# Side-chain replacements in a nanobody against gamma-soluble NSF attachment protein

The starting design is a 120-residue nanobody that sits against a helical surface of gamma-soluble NSF attachment protein from flowering plants (Mesangiospermae). Every structure and binding effect described here is computed rather than measured.

Target: MPDHQIAAMEPDPIAVGASSSPARASELYRECGRPQPASDALAKGASALEEKSPEEAIKMYDEACSVLEEDGKEQMAFDLYHAAAALYIKMVKYSDAGALFLRLGSAADKCNAINSQCKAYLSAIIIYLYTHDF

Starting binder: EVQLVESGGGLVQPGGSLRLSCTTSTSLSWFSRMGWYRQAPGKQRELVASITSYGNTNYADSMKGRFTISRDNARNTVFLEMNNLTTEDTAVYYCNAGRGYFYPDDGEYWGQGTQVTVSS

The predicted pose of the binder on its target:
Amino acid sequence: MPDHQIAAMEPDPIAVGASSSPARASELYRECGRPQPASDALAKGASALEEKSPEEAIKMYDEACSVLEEDGKEQMAFDLYHAAAALYIKMVKYSDAGALFLRLGSAADKCNAINSQCKAYLSAIIIYLYTHDF
Amino acid sequence: EVQLVESGGGLVQPGGSLRLSCTTSTSLSWFSRMGWYRQAPGKQRELVASITSYGNTNYADSMKGRFTISRDNARNTVFLEMNNLTTEDTAVYYCNAGRGYFYPDDGEYWGQGTQVTVSS
Repeated sequence: MPDHQIAAMEPDPIAVGASSSPARASELYRECGRPQPASDALAKGASALEEKSPEEAIKMYDEACSVLEEDGKEQMAFDLYHAAAALYIKMVKYSDAGALFLRLGSAADKCNAINSQCKAYLSAIIIYLYTHDF
Repeated sequence: EVQLVESGGGLVQPGGSLRLSCTTSTSLSWFSRMGWYRQAPGKQRELVASITSYGNTNYADSMKGRFTISRDNARNTVFLEMNNLTTEDTAVYYCNAGRGYFYPDDGEYWGQGTQVTVSS
């Protein structure tokens, strides 16, 4: 059987059938068993919401990571952790950003991604030191 | 303390309908995802439906087309509309909520369950 979709020339029905909403597109992708595009749609939506609705953007980043982890692709979520942590820093929520880097370090440990693990823990330490929580 | 309280269960005939409600002690916006699970006697708990704070829904394959999950942020309530019920739908239905993937220490919150019985 071919490895590509059955009709490479046909438009992606999920992309065509979705309204202009990234949340709706992600729902349709998940229904079709396509977790990578579902996560990408959520991440795109989160990025678009960062200025007007940063709390909702965080929740969309959260779901994007969850979708990938549930499908066994947790390592693909590392960039989304970084995006969410950066948003927390912009929101001046340094404690939340630090906790998220610790979470990333734990996830990287589970994936045996040593470099990502070390960078995440270093980022958490830098935030702690920067906020001067002695 | 975060509390989830289910209601709307009961006895219904095959082909009938029920609407379950789950009311939370906090704003629904505090949770990233809420949903319904069910557990029939002698079976493992299984997902029925879930909904995110931004409206994305997920349904178990066997529930698609018959069940609808929705939320009312003003009343801190999540609903499950169940239509065309069969005896196979007899179970205890549990409300579930989670703060999110980024908050693993908070864990998940569960209601005490509401019985749904479908029989003649």

Numbering runs sequentially along each chain, without an antibody scheme. In the binder's CDR1, S29 makes a backbone hydrogen bond with target K59, and R33 forms a salt bridge with target E63. In CDR2, Y54 rests against target A23, L42, M60 and E63. In CDR3, Y101 lies along target C65, S66 and E69, while F102 nestles among target residues including Y61, Y81, A84 and L100.

Each variant is made from the best design so far, called the template, and compared with it.

## S29E + Y101E

Would S29E + Y101E leave the binder binding any differently from the template?

Result: No, predicted binding is essentially the same, and the template stays.

Both positions keep their backbone hydrogen bonds. Binder E101 still bonds to target Y81, but loses the ring's packing and sits near negatively charged target E69. New hydrogen bonds elsewhere, including binder S32 to target D62, may compensate.

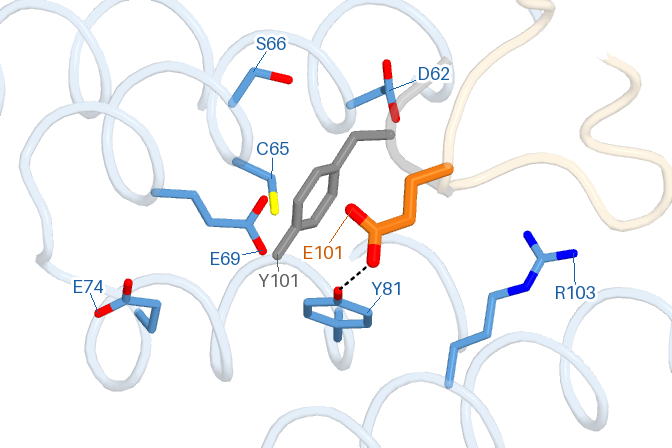
Y101E beside target E69, E74 and Y81, with the old side chain gray, the new one orange and target residues blue. In every panel, a dashed line is a polar contact in that particular model; only those that persist from model to model count as bonds in the text.

## Y54F + N56R

Is there any binding penalty from Y54F + N56R?

Result: None; it brings a large predicted bonus and becomes the template.

Binder N56 rests only on target A23, whereas R56 forms salt bridges with target E63 and E70 and a hydrogen bond with S66. Arginine's reach and charge plausibly suit this acidic patch, despite target R30 nearby. Binder F54 keeps most of the tyrosine's packing, and binder T52 and N58 gain hydrogen bonds to those same glutamates. Neither replacement is tested alone.

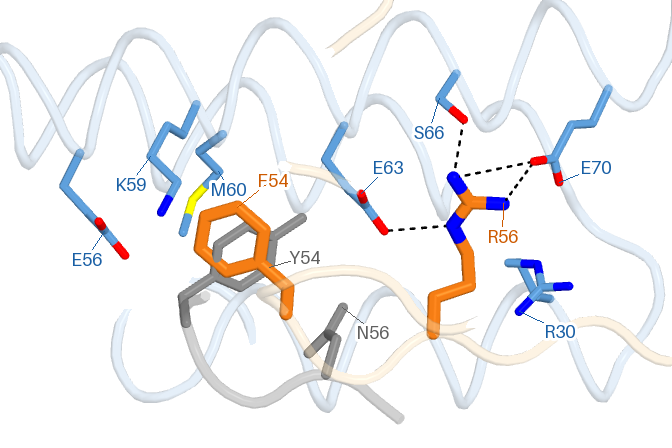
Y54F + N56R with target R30, K59, M60, E63, S66 and E70.

## S29Y + N58D + Y101F

Would S29Y + N58D + Y101F make the binder better?

Result: Probably not; predicted binding is far worse.

Binder D58 forms a salt bridge with target R30 but loses asparagine's hydrogen bond to target E70. Removing a donor and adding negative charge there may be costly. Binder positions 29 and 101 keep their backbone bonds, so the contacts hardly explain so large a loss.

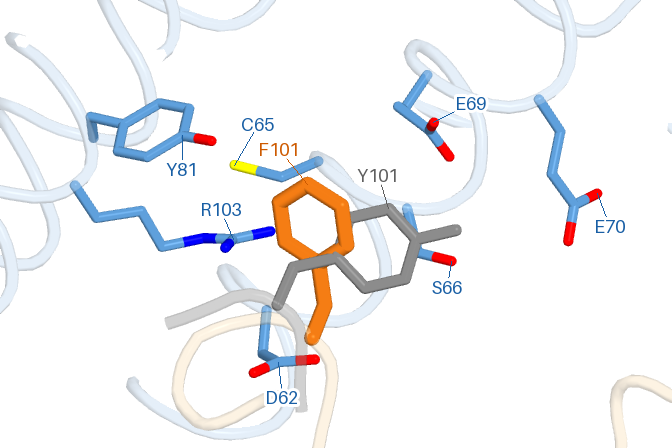
Y101F with target C65, S66, E69 and Y81.

## F54W + R56D + Y101V

Say we engineer F54W + R56D + Y101V into the binder: gain, loss, or no real change?

Result: A large predicted loss.

Binder D56 gives up arginine's salt bridges and lies near target E27, another acid, making charge reversal a likely contributor. Binder W54 keeps most of the earlier packing, while the smaller V101 no longer reaches target E69.

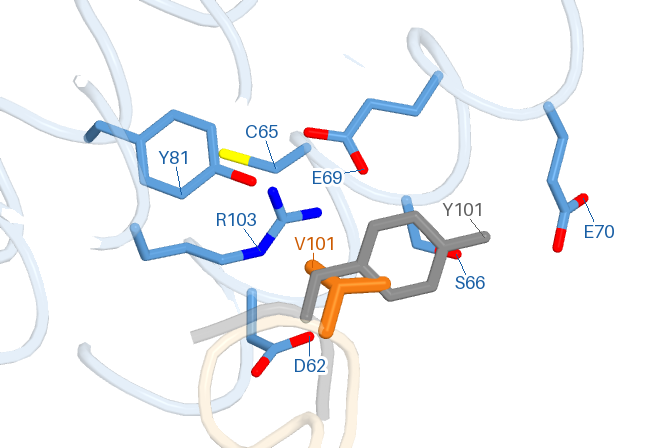
Y101V with target D62, S66, E69 and R103.

## S29T + T52L + F54Y

Should S29T + T52L + F54Y be a priority when choosing binders to make?

Result: No; predicted binding falls sharply.

Binder L52 lacks the hydroxyl that bonds threonine to target E63, and binder R56 loses its bridge to that glutamate too. Binder Y54 leaves the patch around target M60 for R30. Disruption around target E63 may explain the fall.

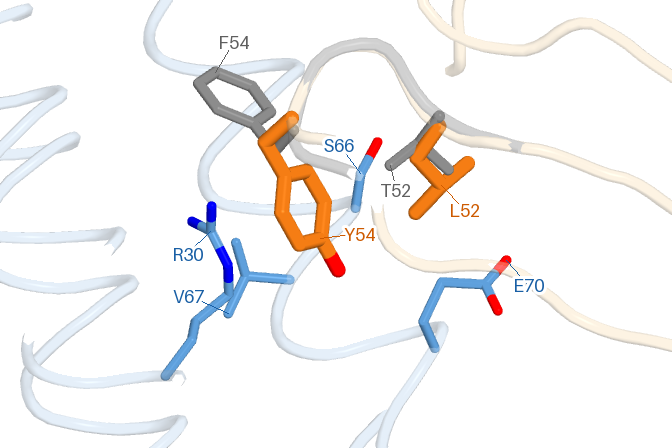
F54Y + T52L with target R30, S66, V67 and E70, the old binder laid onto the new pose.

## S29L + F54L + R99Y

How would you characterise the binding outcome of S29L + F54L + R99Y?

Result: Predicted binding is severely impaired.

The variant cannot be placed reliably, so its contacts are unknown. Binder F54 spreads across target A23, K59, M60 and E63 in the template, and leucine may cover that surface poorly, though the other replacements could also matter.

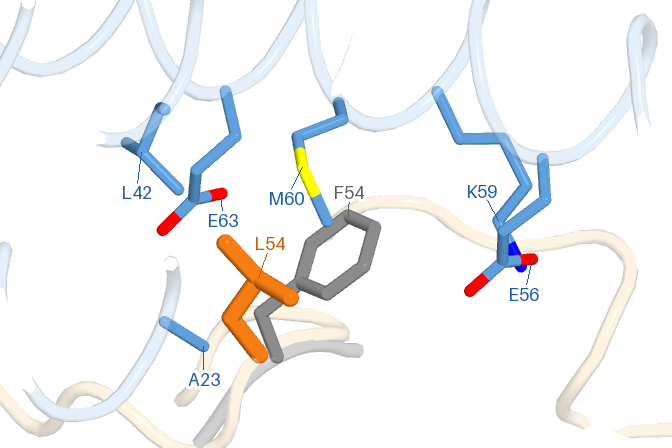
F54L with target A23, K59, M60 and E63, the variant laid onto the template's pose.

## T52E + R56N + F102V

Would T52E + R56N + F102V change how the binder holds the target?

Result: Yes, it is predicted to bind far more weakly.

No dependable arrangement emerges. Judging from the template, binder E52 would put an acid beside target E63, N56 would forfeit the salt bridges, and V102 would underfill the pocket around target Y81 and L100.

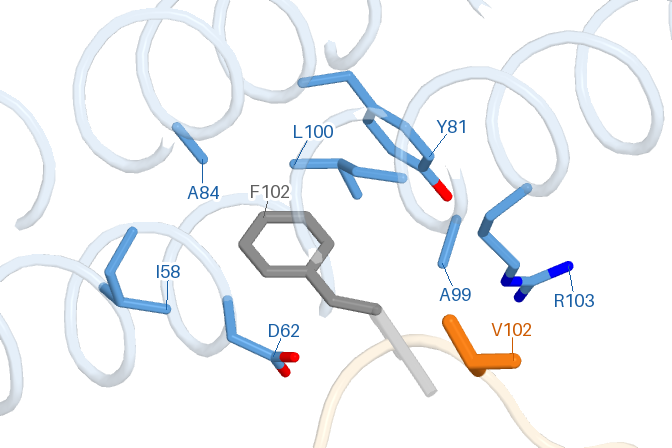
F102V with target I58, Y81, A84 and L100, the variant laid onto the template's pose.

## G100F + Y101R + Y103S

Does G100F + Y101R + Y103S carry a binding penalty?

Result: No, it gives a predicted bonus, and this variant becomes the template.

Binder G100 only grazes target D62, whereas F100 lies against both K59 and D62. Binder R101 keeps its backbone bonds and adds a salt bridge to target E69. Binder S103 trades a hydrogen bond with target Y88 for a backbone bond with target R103. Added packing and complementary charge may both help.

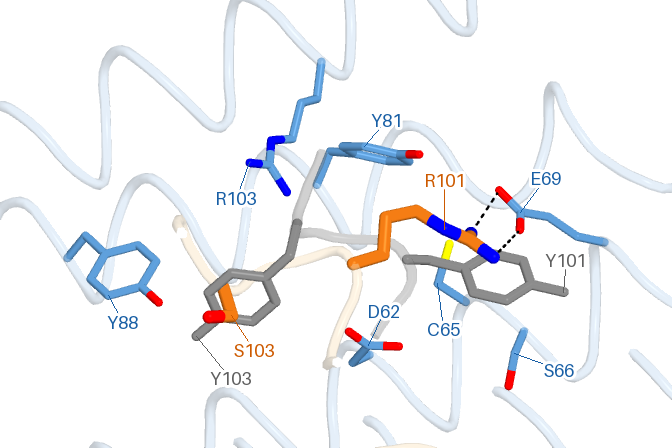
Y101R + Y103S with target D62, E69, Y88 and R103.

## W30D + R99E + D106A

Would W30D + R99E + D106A improve the binder?

Result: Probably not; predicted binding looks unchanged, so the template stays.

Binder positions 30 and 99 have no lasting contact before or after. Binder A106 loses aspartate's salt bridge to target R103, suggesting that the bridge is dispensable or its loss is offset.

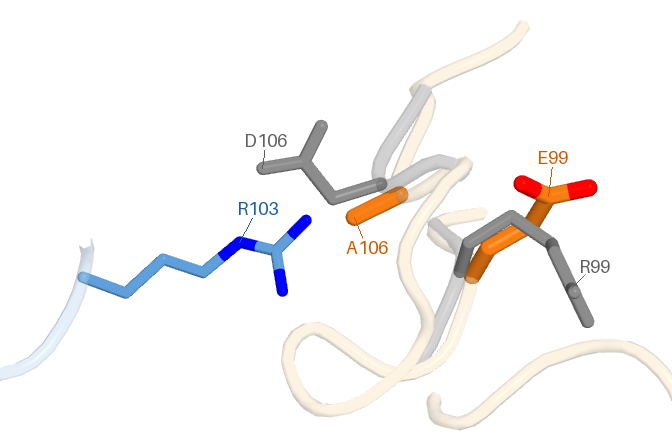
D106A + R99E with target R103.

## S32A + F100R

Suppose we introduce S32A + F100R: does binding gain, lose or hold steady?

Result: It suffers a large predicted loss.

The variant's position on the target is uncertain. Binder F100 lies against target K59 in the template, so arginine there might be repelled. Binder S32 has no persistent target contact, but could help shape its loop.

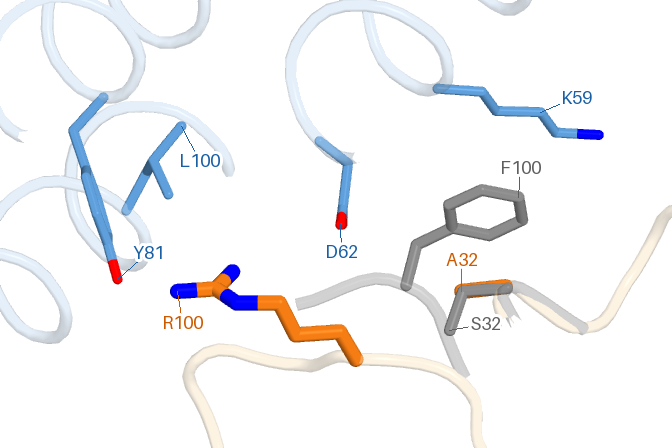
F100R + S32A with target K59 and D62, the variant laid onto the template's pose.

## F54P + T57V + S103L

Does F54P + T57V + S103L deserve priority?

Result: No; computed binding drops steeply.

The binder shifts, taking position 54 from the patch around target M60 to E69 and E74, while its L103 meets target I58 and K59. Hydrogen bonds from binder S29 and T52 disappear. Proline removes an aromatic ring and constrains the backbone, which may unseat CDR2.

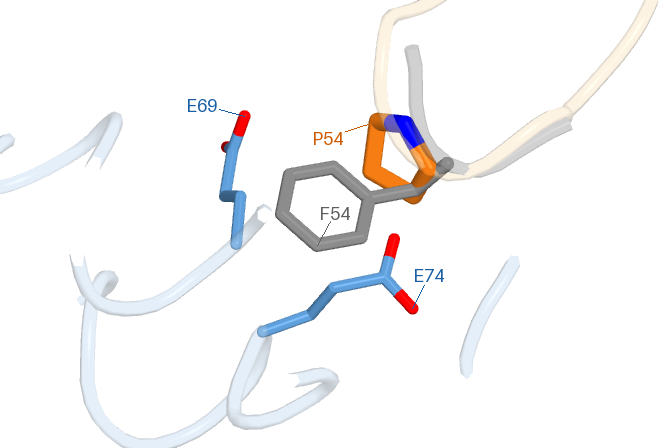
F54P with target E69 and E74, the old binder laid onto the new pose.

## R56N + T57P + F100G

What is the binding outcome of R56N + T57P + F100G?

Result: Modelled binding is greatly impaired.

The binder moves, and none of the new residues holds a steady contact. Gone are the salt bridges to target E63 and E70, the backbone bond to target R30 and the ring against target K59 and D62. Both loops probably lose support.

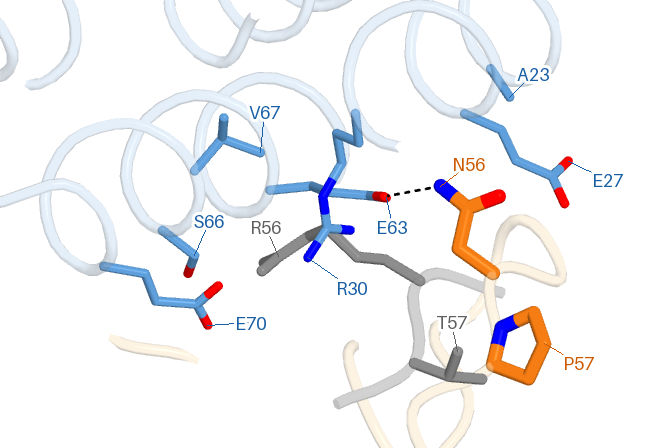
R56N + T57P with target R30, E63, S66 and E70.

## T52E + R56K + F100Y

Would the binder bind any differently with T52E + R56K + F100Y?

Result: Yes, far more weakly, according to the prediction.

There is no trustworthy complex to inspect. Binder K56 retains positive charge but lacks arginine's broad hydrogen-bonding group, and binder E52 may repel target E63. The effect of the added hydroxyl on binder Y100 cannot be separated out.

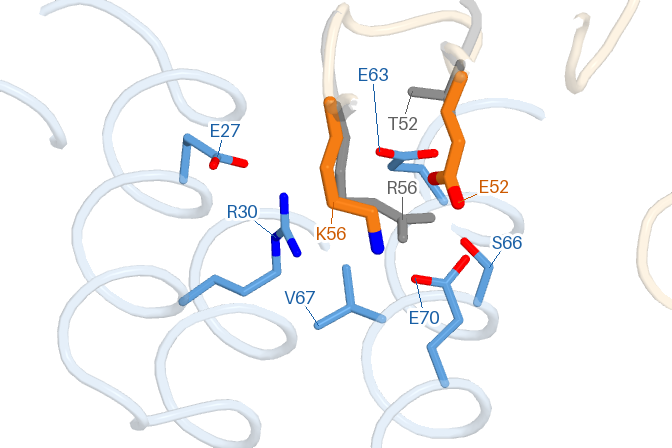
R56K + T52E with target R30, E63 and E70, the variant laid onto the template's pose.

## F100L + S103N + D106H

Any binding penalty from F100L + S103N + D106H?

Result: Yes, a large predicted penalty.

Binder L100 still meets target K59 and D62, but the pose changes, and binder positions 103 and 106 both lose hold of target R103. Since the variant containing D106A tolerates losing the salt bridge, that loss alone seems an insufficient explanation.

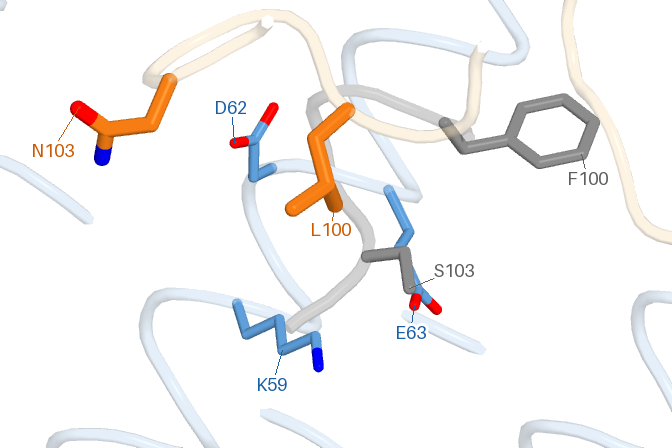
F100L + S103N with target K59, D62 and E63, the old binder laid onto the new pose.

## W30D + G98D + D105G

Would W30D + G98D + D105G make a better binder?

Result: Probably, yes; predicted binding improves, and this becomes the template.

None of these positions steadily touches the target before or after. Binder R101 gains a hydrogen bond to target Y81, perhaps through altered loop shape, but the contacts do not directly explain the gain.

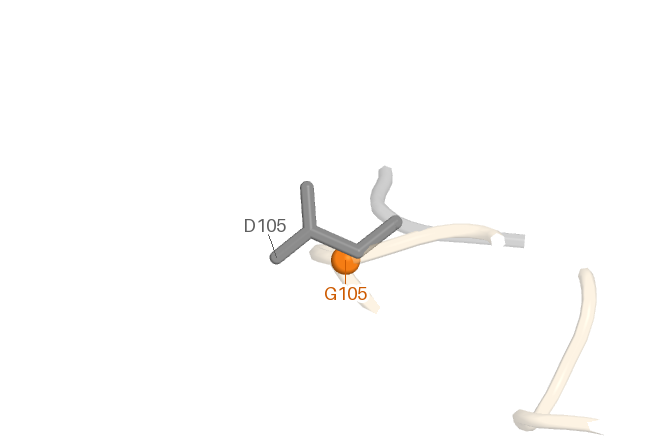
D105G, with no target residue close enough to be drawn.

## F54Y + R56M + F102Y

Say we build in F54Y + R56M + F102Y: gain, loss, or no real change?

Result: A large loss in expected binding.

The variant finds no convincing placement. Uncharged binder M56 cannot form arginine's salt bridges, and the new hydroxyls at binder positions 54 and 102 may fit poorly where phenylalanine packs.

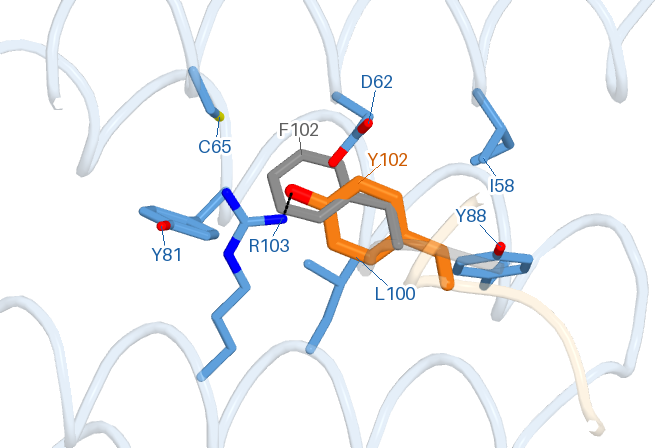
F102Y with target D62, C65, Y81, Y88 and L100.

## R56Y + F100Y + F102K

Should R56Y + F100Y + F102K be among the first binders made?

Result: No; predicted binding falls far below the template's.

The pose is again unresolved. Binder Y56 removes the charge facing target E63 and E70, while binder K102 would bring a charge into a largely hydrophobic pocket. Either could be costly, and F100Y may contribute.

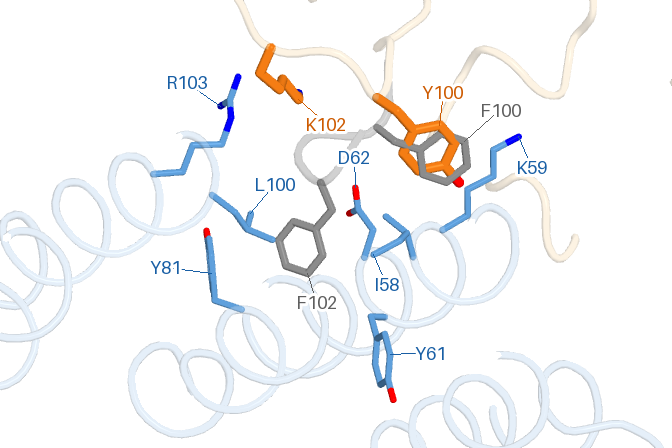
F102K + F100Y with target K59, Y61, Y81 and L100, the variant laid onto the template's pose.

## The resulting design and what the target wants

The best design carries Y54F + N56R, G100F + Y101R + Y103S and W30D + G98D + D105G. It is predicted to bind far better than the start, with a confidently modelled interface.

Final binder: EVQLVESGGGLVQPGGSLRLSCTTSTSLSDFSRMGWYRQAPGKQRELVASITSFGRTNYADSMKGRFTISRDNARNTVFLEMNNLTTEDTAVYYCNADRFRFSPGDGEYWGQGTQVTVSS

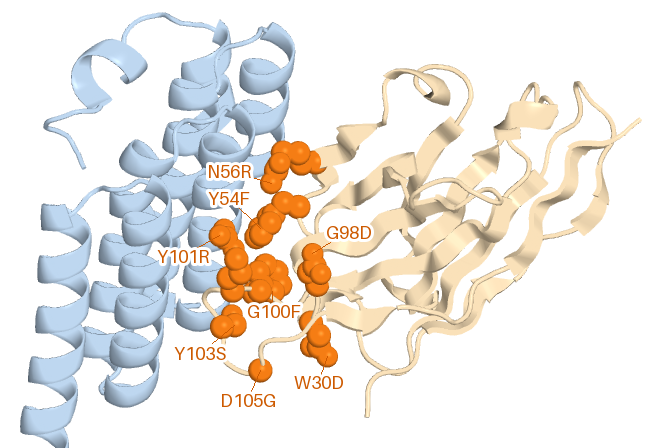
The whole final complex, with the target pale blue, the binder pale orange and side chains that differ from the start as orange spheres.

The predictions favor positive side chains facing the target's acidic helix, flanked by aromatic packing. Because replacements come in groups, each position's preference is an inference.

In CDR2, they favor arginine at binder position 56 to bridge target E63 and E70, supported by hydrogen bonds from binder T52 and N58. Phenylalanine at binder position 54 covers the patch around target A23 and M60.

In CDR3, they favor phenylalanine at binder position 100 against target K59 and D62, and at 102 in the pocket lined by target Y61, Y81, A84 and L100. Binder R101 pairs with target D62 and E69, although an early variant tolerates glutamate there with its backbone bonds intact.

The predictions argue against replacing binder R56, even with lysine, putting leucine or glutamate at 52 or an acid at 58, introducing proline into CDR2, and exchanging the three interface phenylalanines for smaller, charged or hydroxyl-bearing side chains.